Student: The target is a DUF1934 domain-containing protein from a Clostridiaceae bacterium: MIKVNIRISSNFQERPDAISSGTFEMKDGQHILQWFQLPEKDEPFGAQYILTYKIGSGILDISRTGNVVSKMRFCSGARTRGELATPEGCFELEIYTHLLVVPDGPNDEAHLVYDLTFLGQEPMRNELRIFLTKNDDEN

The starting minibinder is: MSEEFKRKLEKYLDKISPEERREVVKNLQKAAKDLVEAAGYNPDTVTVREIWNVIKDDPSPEAEHAREVYYVLYYIVSEQVRMSQ

This is the structural model for those sequences.
Amino acid sequence: MIKVNIRISSNFQERPDAISSGTFEMKDGQHILQWFQLPEKDEPFGAQYILTYKIGSGILDISRTGNVVSKMRFCSGARTRGELATPEGCFELEIYTHLLVVPDGPNDEAHLVYDLTFLGQEPMRNELRIFLTKNDDEN
Amino acid sequence: MSEEFKRKLEKYLDKISPEERREVVKNLQKAAKDLVEAAGYNPDTVTVREIWNVIKDDPSPEAEHAREVYYVLYYIVSEQVRMSQ
Repeated sequence: MIKVNIRISSNFQERPDAISSGTFEMKDGQHILQWFQLPEKDEPFGAQYILTYKIGSGILDISRTGNVVSKMRFCSGARTRGELATPEGCFELEIYTHLLVVPDGPNDEAHLVYDLTFLGQEPMRNELRIFLTKNDDEN
Repeated sequence: MSEEFKRKLEKYLDKISPEERREVVKNLQKAAKDLVEAAGYNPDTVTVREIWNVIKDDPSPEAEHAREVYYVLYYIVSEQVRMSQ
């Protein structure tokens, strides 16, 4: 388990990059990245993220726990399922992944480009970049 | 569905409380399930894509109502997705 600094860039909603810390781990044939989103207006207790990539499968799962709970599955060039549980209701999403690059170490980048579709409506295009750097800080 | 109707609906949904939106979602999800059953589909097995392909170009009042229900749910979900990213 390796401590990492995390910078998250998203073109959705044109917000500034999010800075966080987390852990990167290679275990049981999986890459596991975990990080915590610090409290903010819409997430007063923060949110926990877990990214899991099973090596050789081409499948990446990202789960989120907070006021909004989500479970999103990504597979390059495929339609997969996502779930979103919010204070206003629970919803199932269709995901189509255009680009899926997973990190291969604690100094690396994840890069996802995908469409979220709900009830056959206009897709919501997202781009997500997660930059990892090994954290050598003590305590 | 007209762009003016969509804008009016979005303004209404933005004004109501999260608790009121939760009731709207609950009622519309039930209405969507009832519409699917009335069209002869099993709501537990039919895909959203299949249903949308049936109703998107159907001129009937029932299909128009179904499209309105789906748009309201879509608008609410799209806001939740934006806030969770």

Tutor: All structures and binding changes here are computed, and none is confirmed by measurement.

Student: Binder Q29, in helix 2, hydrogen-bonds to the backbone of target C90. Should Q29R be avoided?

Tutor: No, it boosts predicted binding and enters the parent sequence. R29 finds no lasting partner, but binder Y70 gains hydrogen bonds to target Q121 and the L119 backbone, while a few other contacts go. Any benefit seems indirect.

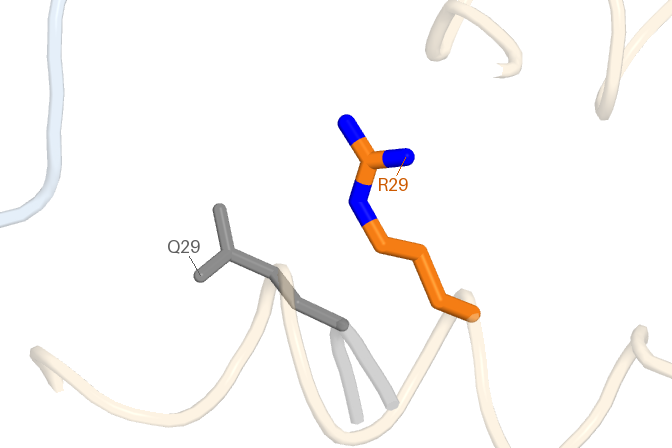
Q29R, with the old side chain gray and the new one orange; target residues, blue in close-ups, are too distant to appear here. These views use one predicted model apiece and draw its polar contacts as dashes; the description keeps to bonds found in a majority of the models.

Student: Binder Y70, in helix 4, lies against target L119 and Q121 and hydrogen-bonds to both. Should Y70Q be considered a gain-of-binding variant?

Tutor: No, it is predicted to lose a great deal of binding. The mutant cannot be placed reliably on the target. Glutamine can hydrogen-bond, but may need a ring's broad surface to hold this loop.

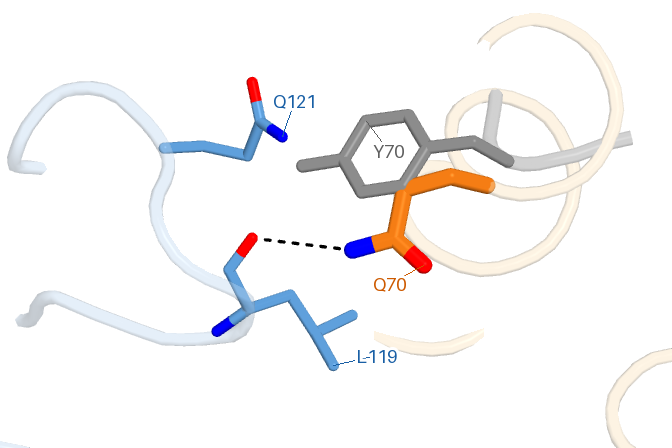
Y70Q beside target L119 and Q121.

Student: True or false: Y70E, replacing that same tyrosine, would cost the binder some binding.

Tutor: True, predicted binding is lost. The binder docks differently, and E70 has no consistent partner. Glutamate lacks the ring and cannot donate a hydrogen bond to a backbone carbonyl, which may explain it.

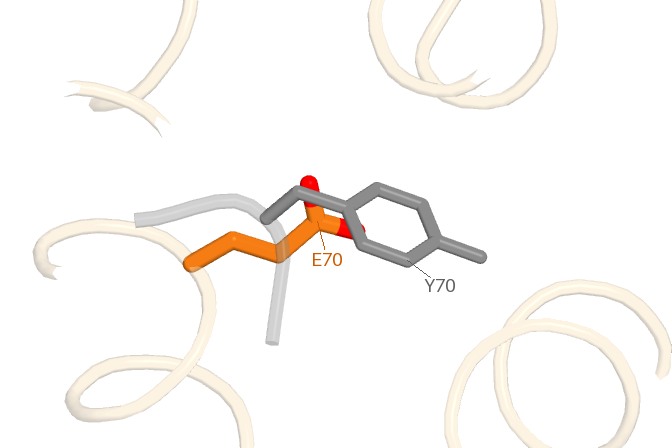
Y70E, with the old binder overlaid on the new pose and no target residue near enough to draw.

Student: Binder V48, in helix 3, touches target L119, and V77, in helix 4, touches target F91, F118 and L119. Does V48P with V77I make a weaker binder?

Tutor: Not weaker; much stronger in the prediction, so both swaps join the parent sequence. P48 only grazes F91 and L119, while I77 keeps the valine's partners. Binder V24 now reaches target E88, and binder L73 reaches L119. Isoleucine may fill this hydrophobic patch better, but the swaps come together, so neither can claim the gain.

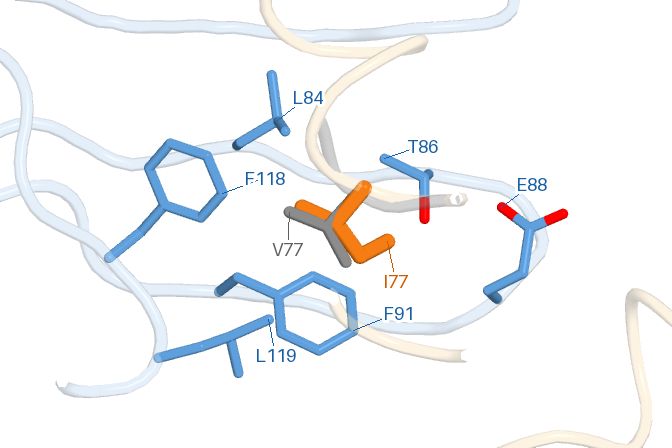
V77I among target residues including F91, F118 and L119.

Student: Binder V24, in helix 2, rests against target E88. Does V24L make the binder stick better?

Tutor: No, it makes predicted binding worse. Although longer, L24 keeps no regular contact with the target. Valine's compact shape probably fits this spot better.

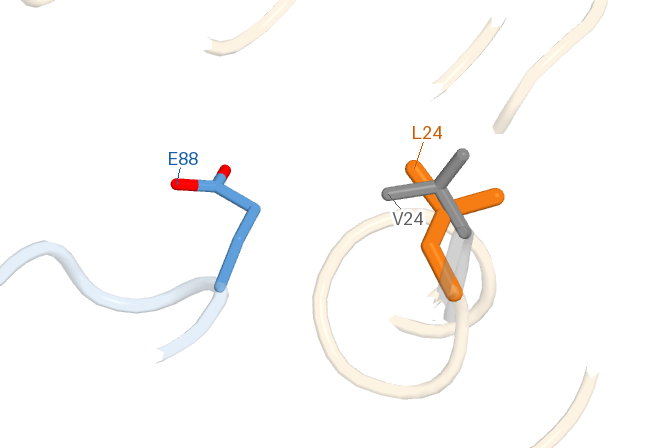
V24L near target E88.

Student: Binder Y74, in helix 4, lies against target F118, L119 and Q121. With Y74M, is binding tightened or loosened?

Tutor: Loosened greatly, by the look of the prediction, and no dependable binding arrangement emerges. Methionine is hydrophobic, but a flexible chain is probably a poor substitute for tyrosine's flat ring and hydroxyl.

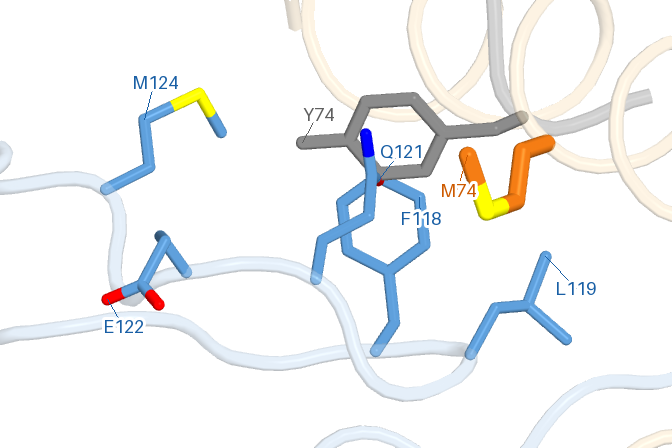
Y74M beside target F118, L119 and Q121.

Student: Binder V81, further along helix 4, touches target F118. Should V81I be avoided?

Tutor: Yes, predicted binding drops. I81 keeps F118 and adds target L84, L116 and M124, but binder M83 loses target E43 and V68. The extra bulk may nudge the helix end out of place. Touching more residues need not mean fitting better.

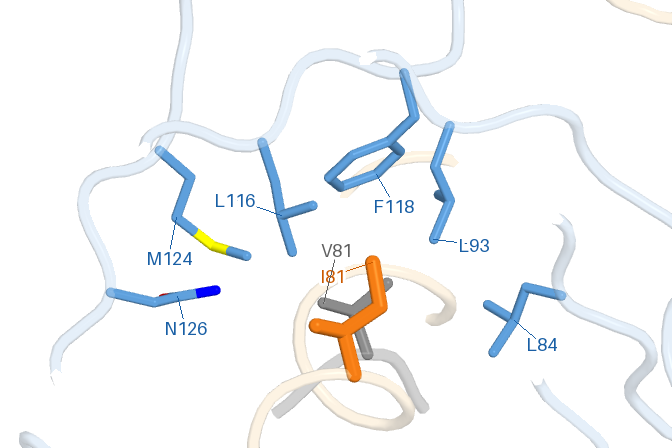
V81I among target L84, L116, F118 and M124.

Student: In the parent sequence, Y70 touches target L119 and hydrogen-bonds to its backbone, while Y74 meets target F118, L119 and Q121. Should Y70F with Y74F be considered a gain-of-binding variant?

Tutor: No, the computed loss is large, and the mutant's placement is uncertain. Both rings remain, so at least one hydroxyl appears to matter. The backbone bond from Y70 is a candidate, but this pair cannot separate the positions.

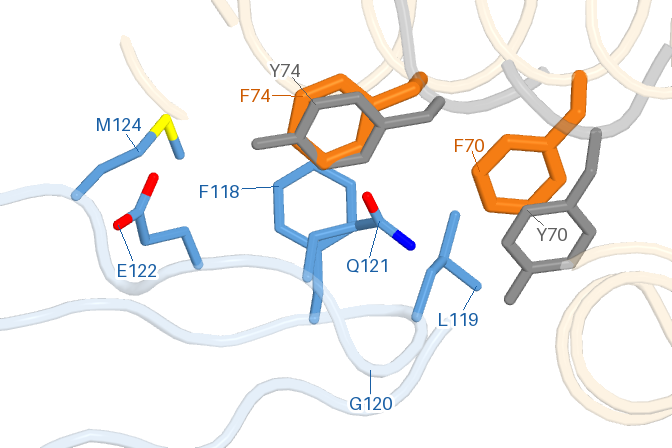
Y70F and Y74F along the target stretch from F118 to E122.

Student: True or false: Y74R, removing that tyrosine from target F118, L119 and Q121, would cost some binding.

Tutor: True, much of the predicted binding is lost. R74 still touches L119 and Q121 and even hydrogen-bonds to the L119 backbone, but it misses F118. As with methionine, the missing aromatic ring is a plausible cause.

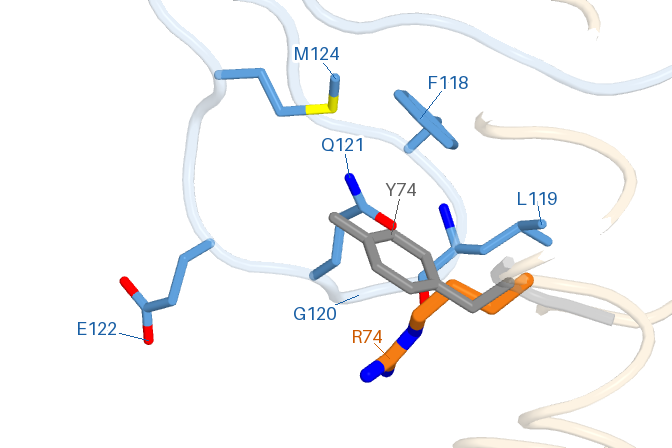
Y74R near target F118, L119 and Q121.

Student: Binder S78, in helix 4, also touches target F118. Could you tell me whether S78E makes this a weaker binder?

Tutor: Yes, a far weaker one is predicted. E78 leaves F118 for target M124. A carboxylate is probably costly beside these hydrophobic residues, and a new salt bridge between binder R49 and target E94 does not make up for it.

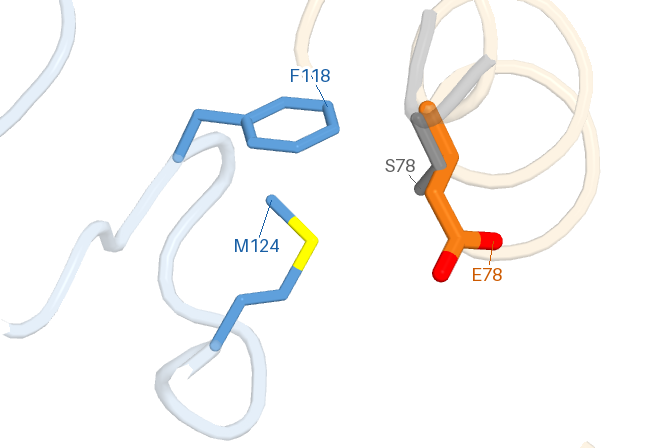
S78E beside target F118 and M124.

Student: Back at binder V24, which leans on target E88, does V24E make the binder stick better?

Tutor: No, it makes predicted binding much worse. E24 holds no stable contact, and binder L73 loses target L119. Like leucine, glutamate gives up valine's compact shape, and it probably repels E88 as well.

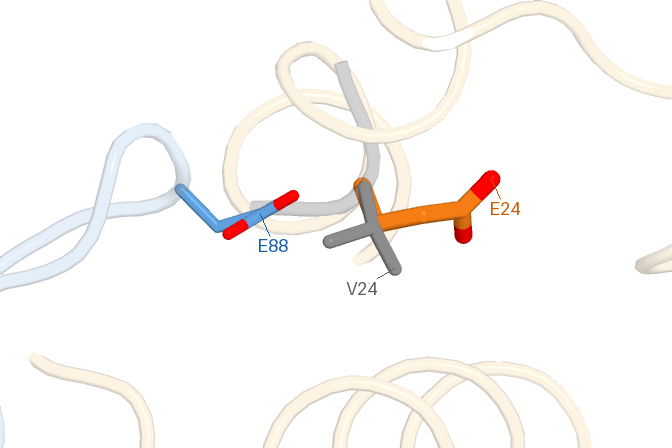
V24E near target E88.

Student: Binder Q80, in helix 4, touches target V68 and T86. With Q80R, is binding tightened or loosened?

Tutor: Tightened, according to the prediction, and the swap goes into the parent sequence. R80 keeps T86, trades V68 for target P87, and forms a salt bridge with target E88. Arginine's reach and positive charge seem well matched to that acidic site.

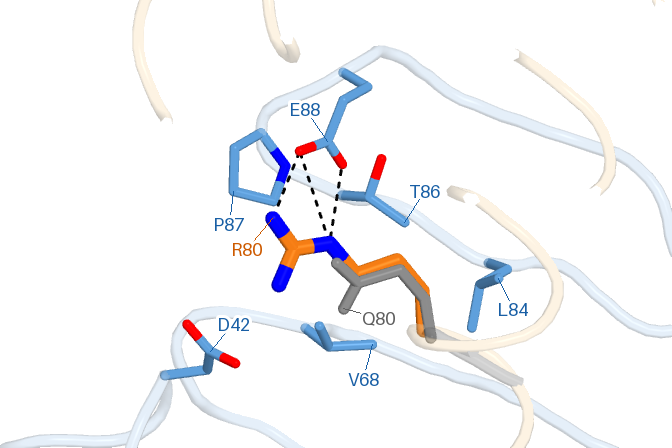
Q80R with target V68, T86, P87 and E88.

Student: Binder Y70 still touches target L119 and hydrogen-bonds to its backbone. Should Y70H be avoided?

Tutor: Not necessarily; it's predicted to be neutral, and the parent sequence keeps tyrosine. H70 preserves both interactions and also touches and hydrogen-bonds to target Q121. Histidine combines a ring with a hydrogen-bond donor, which glutamine, glutamate and phenylalanine do not. That may be what this position needs.

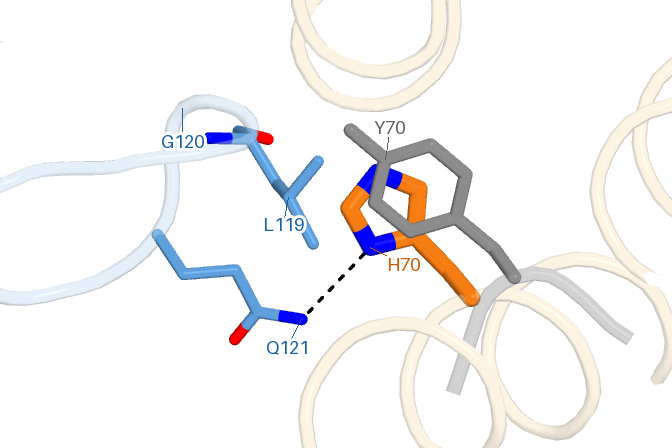
Y70H beside target L119, G120 and Q121.

Student: Binder R21, in helix 2, only brushes target E88, and P48 only brushes target F91 and L119. Should R21K with P48V be considered a gain-of-binding variant?

Tutor: No, predicted binding is neutral, and neither swap is kept. K21 settles against E88 and V48 against L119, while binder L73 loses L119 and R80 loses target P87. Proline looks dispensable, hinting that I77 drove the earlier gain, though K21 clouds the comparison.

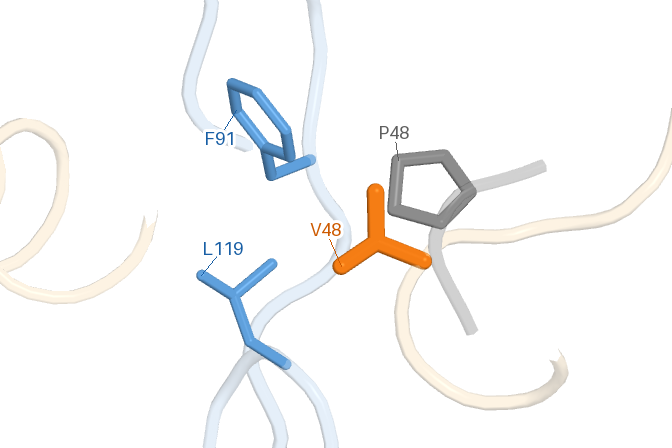
P48V near target F91 and L119.

Student: Binder I77 touches target F91, F118 and L119. Binder M83, near the end of helix 4, touches target D42, E43 and V68, and its backbone hydrogen-bonds to target R64. True or false: I77L with M83P would cost some binding.

Tutor: True, and the predicted loss is large. The binder shifts, L77 exchanges F118 for target L84, and P83 abandons methionine's partners for target L128. Binder R80 also loses target T86 and P87. Proline may distort the helix, or leucine may fit the patch poorly; either could be responsible.

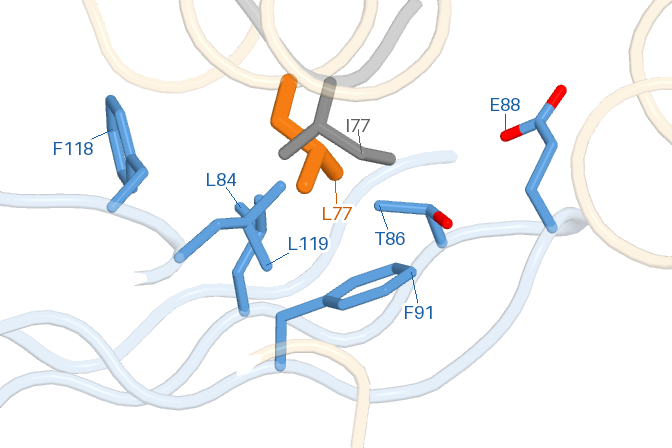
I77L among target L84, F91, F118 and L119.

Student: Given binder R21's faint contact with target E88, would R21H make this a weaker binder?

Tutor: Yes, much weaker in the prediction. The binder moves, H21 meets target F12, and binder Y70 loses its hold on target L119. So faint an original contact hardly explains this. A long, positive side chain may help orient the binder, which would fit lysine being tolerated in the paired mutant.

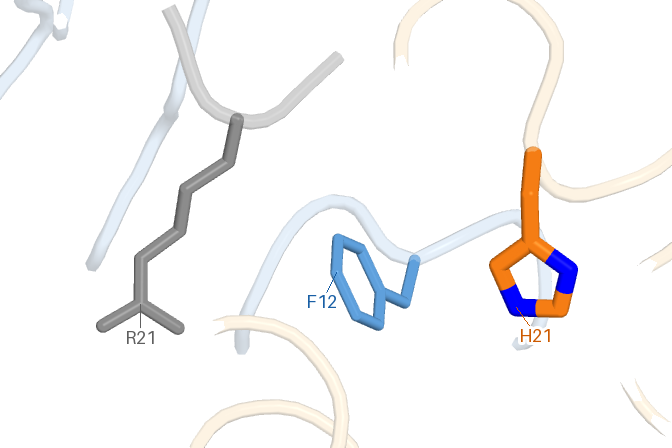
R21H near target F12, with the old binder overlaid on the new pose.

Student: Returning to binder S78, against target F118, does S78K make the binder stick better?

Tutor: No, predicted binding stays roughly where it was, so serine remains. K78 keeps F118 and adds target M124. There is evidently room for a long side chain, suggesting that glutamate's trouble is its negative charge rather than its size.

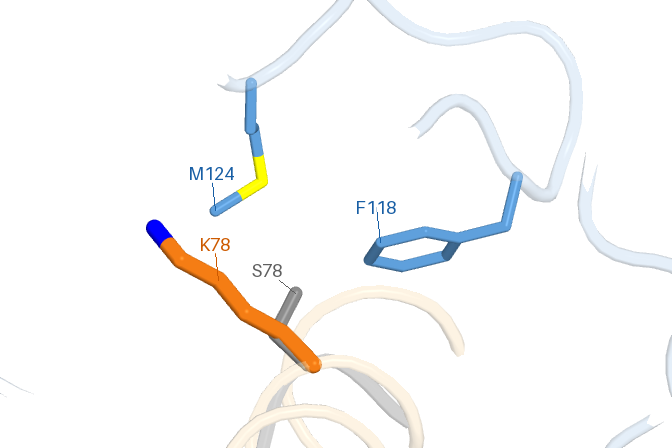
S78K beside target F118 and M124.

Student: Binder R82, in helix 4, touches target F12 and Q13 and sits near the like-charged target R15. With R82H, is binding tightened or loosened?

Tutor: Seemingly neither, going by the prediction, and the swap is not kept. H82 retains F12 and Q13, and its backbone hydrogen-bonds to R15, while binder Q85 loses target M72. Easing the charge repulsion apparently brings no net benefit.

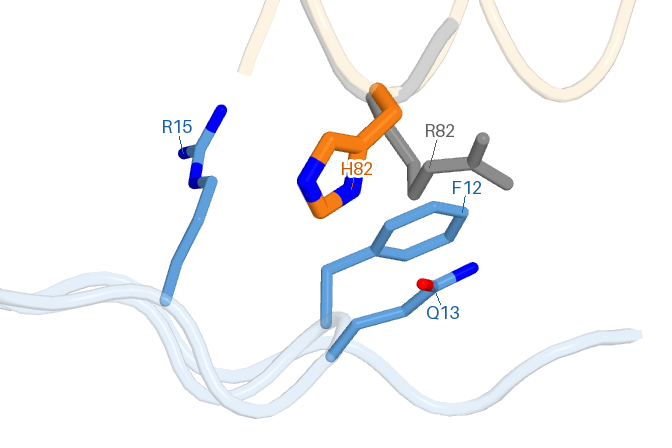
R82H with target F12, Q13 and R15.

Student: Which design comes out best overall?

Tutor: The parent sequence carrying Q29R, V48P, V77I and Q80R, which has a confidently modelled interface and far better predicted binding than the start: MSEEFKRKLEKYLDKISPEERREVVKNLRKAAKDLVEAAGYNPDTVTPREIWNVIKDDPSPEAEHAREVYYVLYYIISERVRMSQ

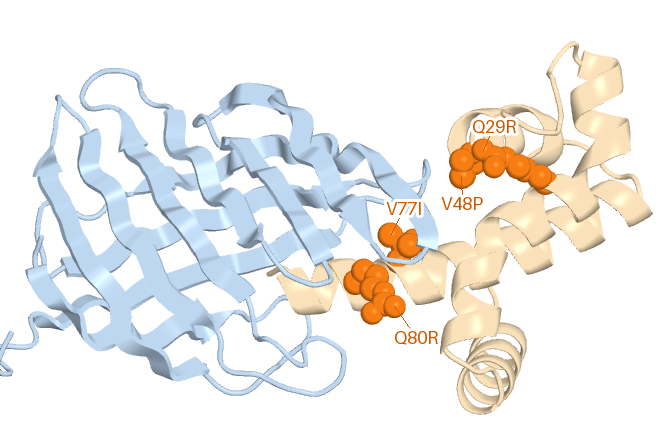
The final complex, with the target pale blue, the binder pale orange and the side chains that differ from the start as orange spheres.

Student: So what does this target want from a binder?

Tutor: The predictions favor helix 4 lying across target F91, F118 and L119. On the binder, they favor a hydrogen-bond-donating ring at 70, either tyrosine or histidine, and tyrosine at 74. Isoleucine appears to suit 77, while valine is preferred at 81 and 24. Arginine at 80 pairs with target E88, and arginine at 29 helps for less clear reasons. Binder M83 and Q85 hold the far end, near target R64 and Y114, and positions 48 and 82 seem more forgiving.

The predictions argue against glutamate at 24, 70 or 78, extra bulk at 24 or 81, and histidine at 21. They also disfavor losing the ring at 70 or 74, removing both tyrosine hydroxyls, and combining leucine at 77 with proline at 83.